# Fitting a minibinder to a BolA family transcriptional regulator

A surface that mixes charged groups, nonpolar side chains and exposed backbone poses a chemical problem: a binder must cover the nonpolar parts without stranding polar groups away from water. The site on this BolA family transcriptional regulator from Pseudomonadota had all three, with arginines, an isoleucine and a tyrosine on a helix beside an open strand edge.

Target sequence: MIKVSLQDRIVQGLRDIYTPLFLEVVNDSEQHRGHKGMEGRKMAVGKLETHFTITLVCDAFRNLTRIQRHRHFYDILSKILEKKTYSEIHALSLRLVSPEEFERNL

Starting minibinder, 75 residues: QDYEEGEDLTKLVLRITFANGRKLRVEGEYYPEEEDYFPVILDDMFDELEELLEELRKENGDDDFDDFDMELFIN

Predicted complex (target, then binder):
Amino acid sequence: MIKVSLQDRIVQGLRDIYTPLFLEVVNDSEQHRGHKGMEGRKMAVGKLETHFTITLVCDAFRNLTRIQRHRHFYDILSKILEKKTYSEIHALSLRLVSPEEFERNL
Amino acid sequence: QDYEEGEDLTKLVLRITFANGRKLRVEGEYYPEEEDYFPVILDDMFDELEELLEELRKENGDDDFDDFDMELFIN
């Protein structure tokens, strides 16, 4: 059967809606493995998913200012999450770029 | 009096970090039981951020202010 983490829902929803050239979603909440959280045996996955770093490369961004890209992204994200998981996300770090900007490392 | 409601407000912070290291920051808040207001508050914050960004570009030109990362913090 399938278990769907918050990270997996974000990845799948963004792929479905943006059809991106490149998408990376990193769960930064696990940066201190080794000691905290040990190990991981924690089955309550959602509680460890509070910080995400997302890079999204999409053709449609060519026609949007940086601010417009972020406004659009948050609107889409709220639909993907159905609002009920915003209380679990504490930080989002976003890089929303066009393919040309991505190739120039911008 | 509406002072000191003593409430648990959810606080939002949008922060831009430009390639040159400069930052812009805007804050907003809403009551957690009014979660439907999140998009409205965020829209207002983006409006303010656009004004600040426009001012910054006018003062400095817009060569280093086109590429930036953005963070949202929700507390």

The binder laid its first helix against the target's helix and paired its third strand with the strand edge. Each variant was made from the best design so far, called the parent, and compared with it. All structures and outcomes were computed predictions about the interface, and none was checked by experiment.

## 1. E35T

The change E35T left the design level with its parent by the score. In the binder's helix, E35 had only grazed target K83, whereas threonine packed against it. Trading a negative charge for this contact brought no net benefit, and the starting design remained the parent.

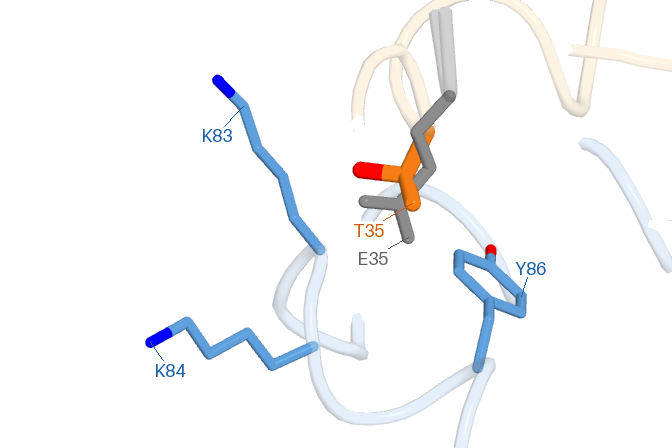
E35T is shown near target K83, K84 and Y86, with the old side chain gray, the new one orange and target residues blue. In every panel, a dashed line is a polar contact in that particular model; the text follows the consensus of the predictions, so the two can differ.

## 2. P32R and E71T

Together, P32R and E71T gave a variant that was superior by the score. Binder position 32, in a loop, had no lasting target contact before or after. On the third strand, threonine kept the glutamate's hydrogen bond and packing with target S93, while binder D43 lost a backbone hydrogen bond to target R71. Threonine's preference for strands may have helped, but the contacts did not explain the gain or single out either change. Both were carried forward.

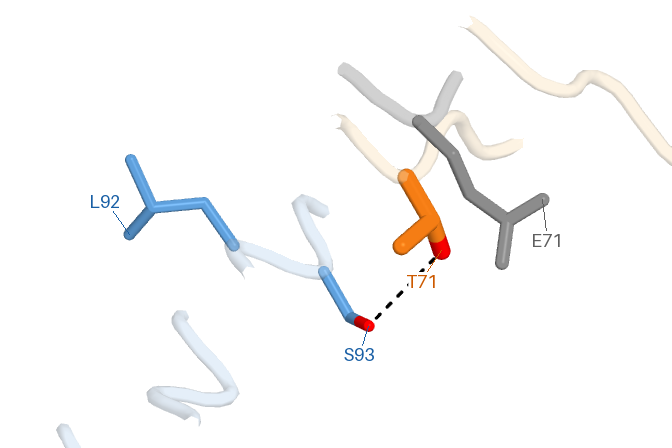
E71T is shown beside target L92 and S93.

## 3. F46L, F65W and D66P

Combining F46L, F65W and D66P made little difference by the score. In the binder's helix, F46 had contacted target I67, H70, R71 and Y74; leucine kept the packing except at H70. In the loop, position 65 stayed out of steady contact, and proline removed D66's backbone hydrogen bond to target R66. Packing gained elsewhere, on target Y74, K84 and T85, may have offset the losses. The parent was retained.

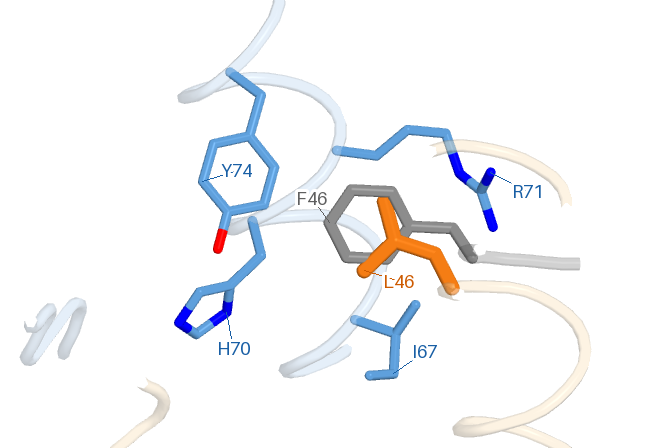
F46L is shown among target I67, H70, R71 and Y74.

## 4. F46Y and I74Y

The variant carrying F46Y and I74Y was far inferior by the score. Tyrosine at binder position 46 lost the packing on target Y74 and a backbone hydrogen bond to R71. The other new tyrosine, on the third strand, kept its backbone pairing with target H90 and packed against Y86, I89 and H90. Burying a hydroxyl or accommodating extra bulk could have been costly, but this pair could not show where the fault lay.

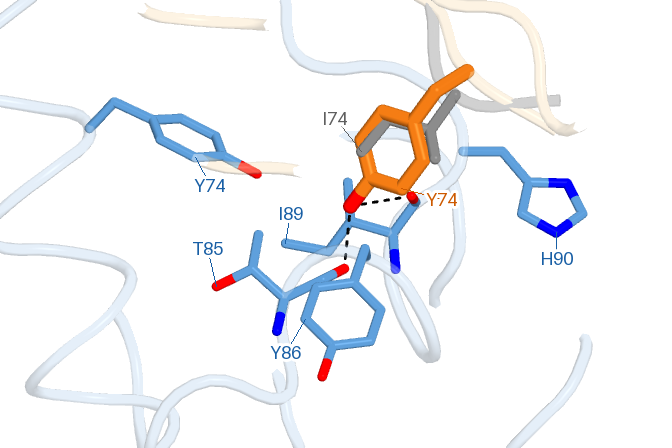
Binder change I74Y is shown with target Y74, T85, Y86, I89 and H90.

## 5. F46V

On its own, F46V proved inferior by the score. Valine packed only against target R71, giving up the phenylalanine's reach to I67, H70 and Y74, and binder L49 also lost target I67. New contacts elsewhere did not compensate. Valine was probably too short for this position, and its branching next to the backbone is generally unfavorable in a helix.

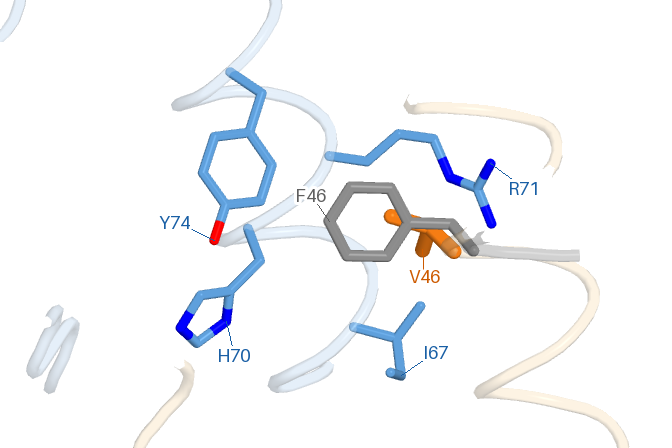
F46V is shown facing target I67, H70, R71 and Y74.

## 6. E50R and M70Q

With E50R and M70Q, the design was inferior to the parent by the score. In the binder's helix, arginine still packed on target I67, but it replaced a salt bridge to target R71 with a close approach of like charges. On the strand, glutamine preserved the contacts with target H70 and L94 and added packing and a hydrogen bond to Y74. Charge repulsion and partial burial of a polar amide were both plausible costs.

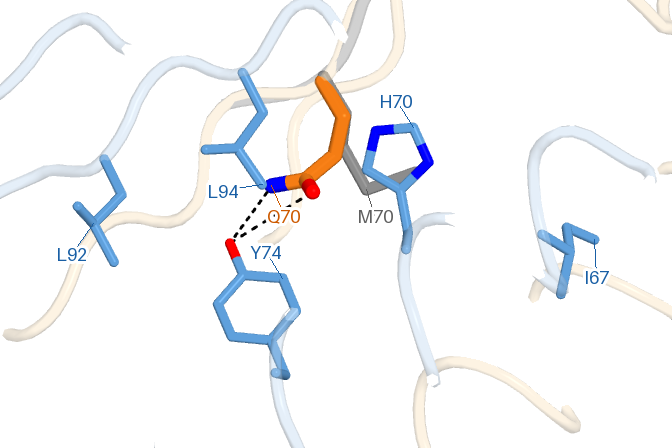
M70Q is shown with target I67, H70, Y74, L92 and L94.

## 7. P39M

By the score, P39M was neither superior nor inferior. The proline, in the binder's helix, had made no persistent contact, while the longer methionine reached target Y74 and S78. Covering more surface was evidently not enough here, and the change was not kept.

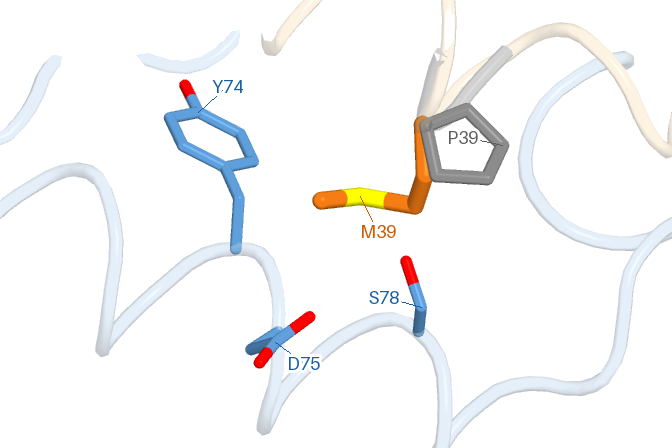
P39M is shown near target Y74, D75 and S78.

## 8. E50A

The E50A variant roughly matched the parent by the score. Alanine gave up both the packing on target I67 and the salt bridge to R71. That bridge appeared dispensable, perhaps because binder D43 and D47 offered the same arginine other acidic partners. The parent kept E50.

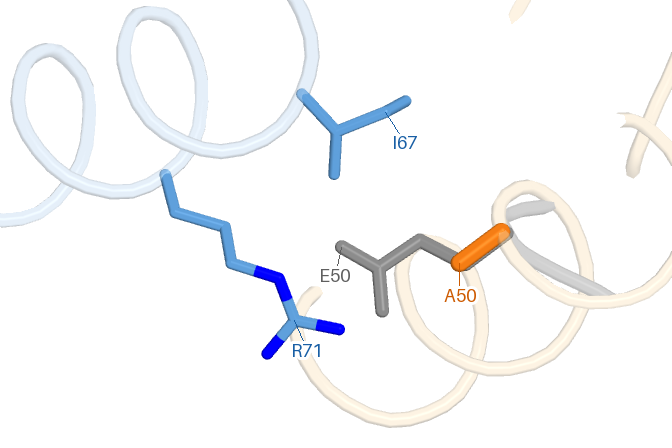
E50A is shown opposite target I67 and R71.

## 9. F46L, L49A and F65W

The changes F46L, L49A and F65W produced a design superior by the score. In the binder's helix, L46 packed on target R71 and Y74, a smaller footprint than phenylalanine's, and A49 only brushed target I67, where leucine had packed. Loop residue W65 made no steady contact. Binder M70 gained packing on target Y74, and binder I74 shifted from target I89 to Y86.

Variant 3 had shared F46L and F65W without improving, so the difference lay in adding L49A, omitting D66P, or both. Smaller helix side chains may have let the surfaces settle together differently. All three changes entered the new parent.

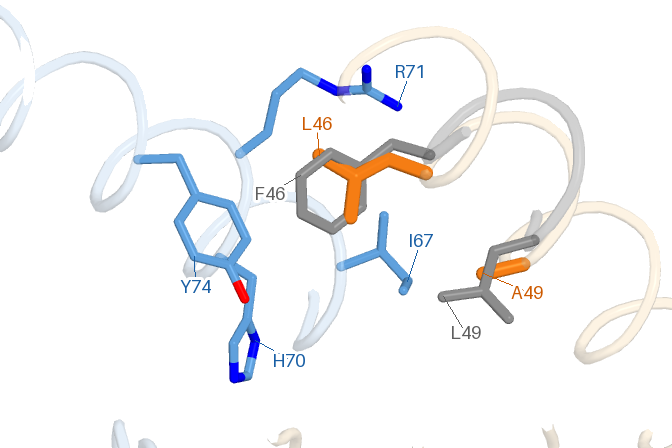
F46L and L49A are shown against target I67, H70, R71 and Y74.

## 10. L46E

Introducing L46E made the design inferior by the score. Glutamate formed a hydrogen bond to target H70 and a salt bridge to R71, yet both it and binder M70 lost their packing on target Y74. The new polar bonds probably failed to repay the cost of stripping water from a carboxylate in the middle of the interface.

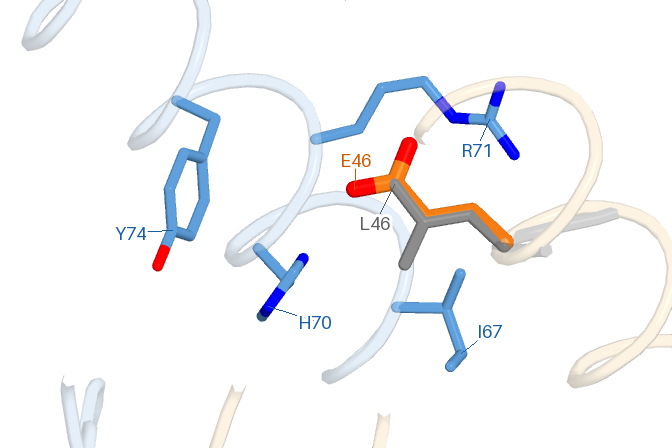
L46E is shown amid target I67, H70, R71 and Y74.

## 11. L14W and E50I

The pair L14W and E50I was inferior by a wide margin on the score. Each new residue kept its predecessor's partner: target Y74 for W14, on the binder's first strand, and target I67 for I50, in the helix. However, binder L46 and M70 both lost contact with target Y74. The bulky tryptophan may have crowded them away, although a cost from isoleucine could not be excluded.

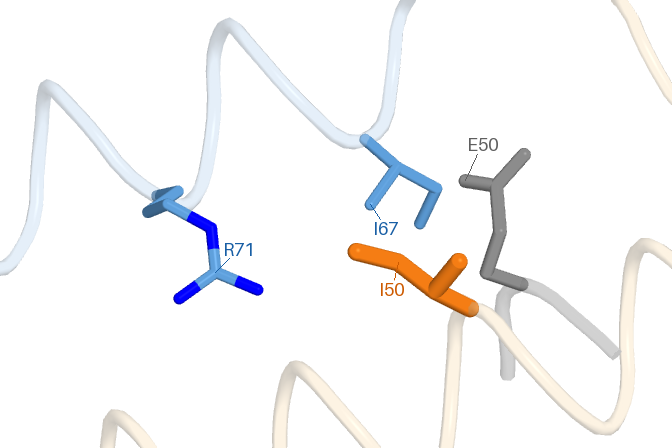
E50I is shown beside target I67 and R71.

## 12. F38D, L46T and F68L

A variant with F38D, L46T and F68L was far inferior by the score. In the parent, binder F38 had covered target T85 and Y86, L46 had covered target R71 and Y74, and strand residue F68 had covered target R66 and I67. The variant could not be placed reliably on the target, so its contacts were unknown. Reducing nonpolar surface at three separate patches may have left too little to define one arrangement.

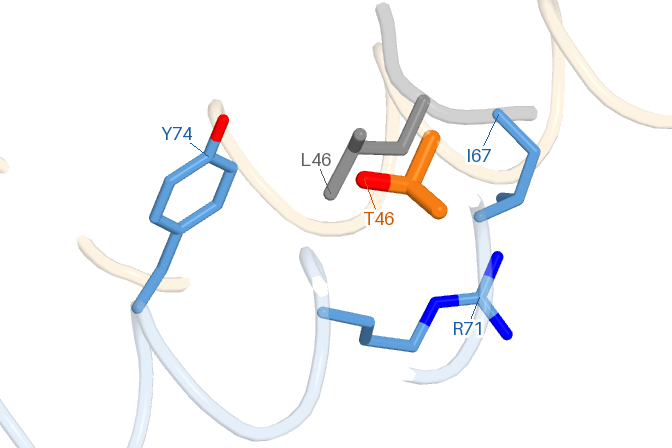
L46T is shown with target I67, R71 and Y74.

## 13. F38W and L42R

The helix changes F38W and L42R yielded an inferior design by the score. Tryptophan kept target Y86 but lost T85, while arginine kept the leucine's contact with target Y74 and added a salt bridge to D75. Binder M70 and I74 lost their packing on target Y74 and Y86, respectively. As in variant 10, a new salt bridge apparently did not make up for disturbed packing, though neither change was tested alone.

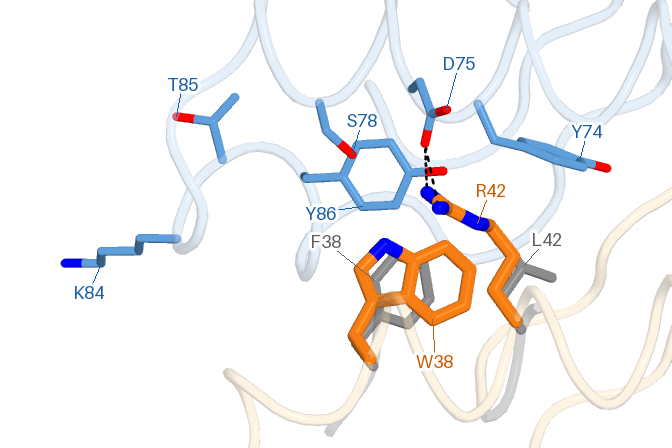
L42R and F38W are shown with target Y74, D75, S78, K84, T85 and Y86.

## 14. L46W and F68Y

Pairing L46W with F68Y left the design greatly inferior by the score. Tryptophan spread across target I67, H70, R71 and Y74, and the new tyrosine kept the packing on target R66 and I67 while hydrogen bonding to their backbone. Again, binder M70 and I74 came away from the target's tyrosines. The larger side chains may have won local contacts at the expense of the neighboring fit.

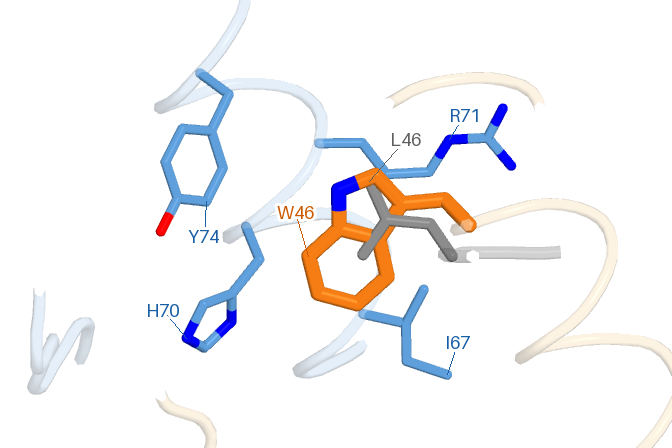
L46W is shown against target I67, H70, R71 and Y74.

## 15. E50D

The change E50D was essentially neutral by the score. Aspartate, one methylene shorter, preserved the negative charge and the packing on target I67. Like E50A, it suggested that this helix position did not need glutamate's length. The parent stayed as it was.

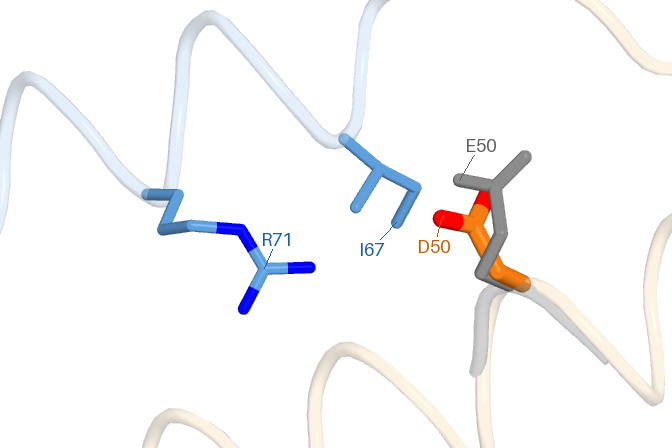
E50D is shown near target I67 and R71.

## 16. L46Y

Made alone, L46Y was far inferior by the score. Tyrosine added target I67 and H70 to the leucine's contacts, but binder M70 lost target Y74 and binder I74 lost target Y86. Because phenylalanine had been tolerated here in earlier parents, the ring alone seemed an incomplete explanation. The hydroxyl, which adds length and needs a polar partner, was a likely liability, consistent with variant 4.

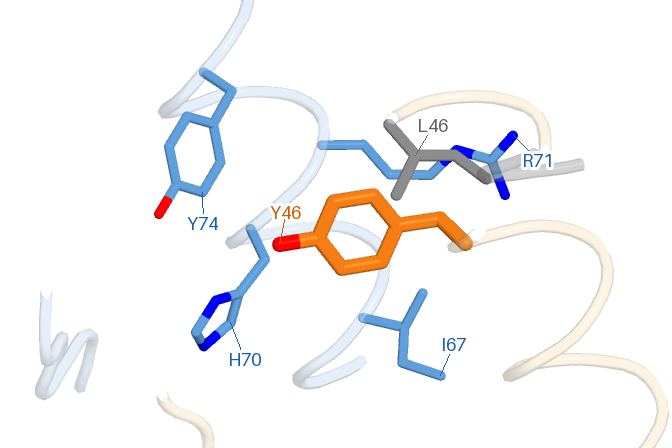
L46Y is shown among target I67, H70, R71 and Y74.

## 17. D69I

The D69I variant was superior by the score. On the binder's third strand, aspartate had packed against target R95, whereas isoleucine only skimmed S93, L94 and R95. Nearby, binder D66 gained packing on target R66 and binder F68 on target H70, while binder D67 lost its salt bridge to R66. Isoleucine favors strand geometry much more than aspartate does, so the benefit may have come indirectly, through a better-positioned strand. The change was kept.

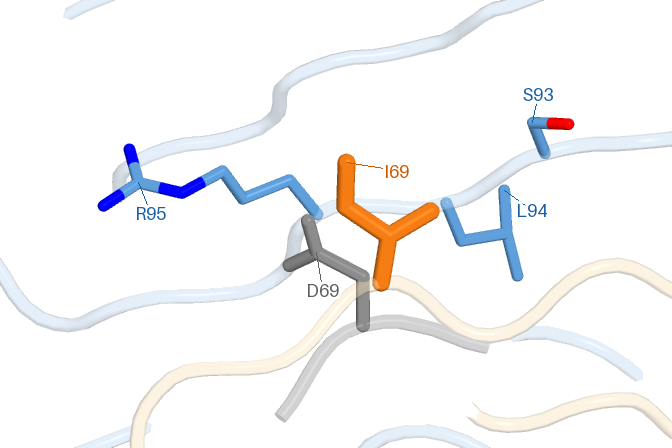
D69I is shown alongside target S93, L94 and R95.

## The resulting design

Variant 17 was the best overall, far superior to the start by the score and with a confidently predicted interface. It carried P32R, F46L, L49A, F65W, D69I and E71T.

Final sequence: QDYEEGEDLTKLVLRITFANGRKLRVEGEYYREEEDYFPVILDDMLDEAEELLEELRKENGDDDWDDFIMTLFIN

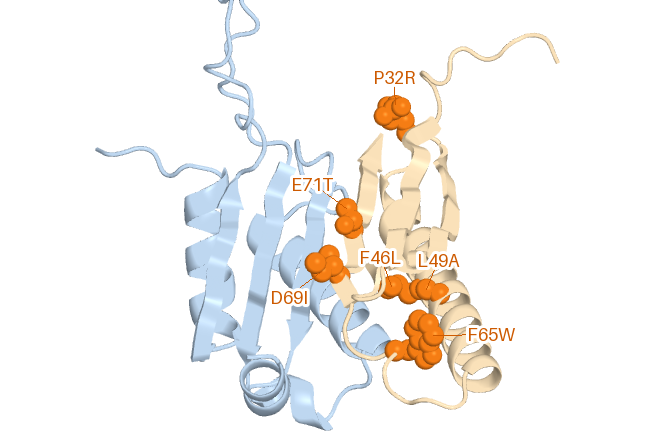
The final complex is shown with the target pale blue, the binder pale orange and side chains that differ from the start as orange spheres.

## What this target wants from a binder

The predictions favored nonpolar packing around target Y74, supplied by binder L14, L42, L46, M70 and L72. On the flanks, binder F38, L72 and I74 covered target Y86, binder L53 met target I67, and binder F68 lay against target R66 and H70. Position 46 was the most clearly selective. Leucine or phenylalanine suited it, while valine, glutamate and tyrosine were each unfavorable alone, and threonine and tryptophan appeared only in far inferior combinations.

The favored design also paired the backbone of binder M70, L72 and I74 with target L94, L92 and H90. Strand-forming side chains suited the neighboring positions, with direct evidence for isoleucine at 69 and only joint evidence for threonine at 71.

Acidic residues met the target's positive charges, with binder D43 and D47 at target R71 and binder D36 at target K84. Binder position 50 tolerated alanine or aspartate, whereas arginine there, close to target R71, was suspect. Overall, the predictions argued against crowding the nonpolar center, placing polar groups within it, or trading its packing for extra hydrogen bonds and salt bridges.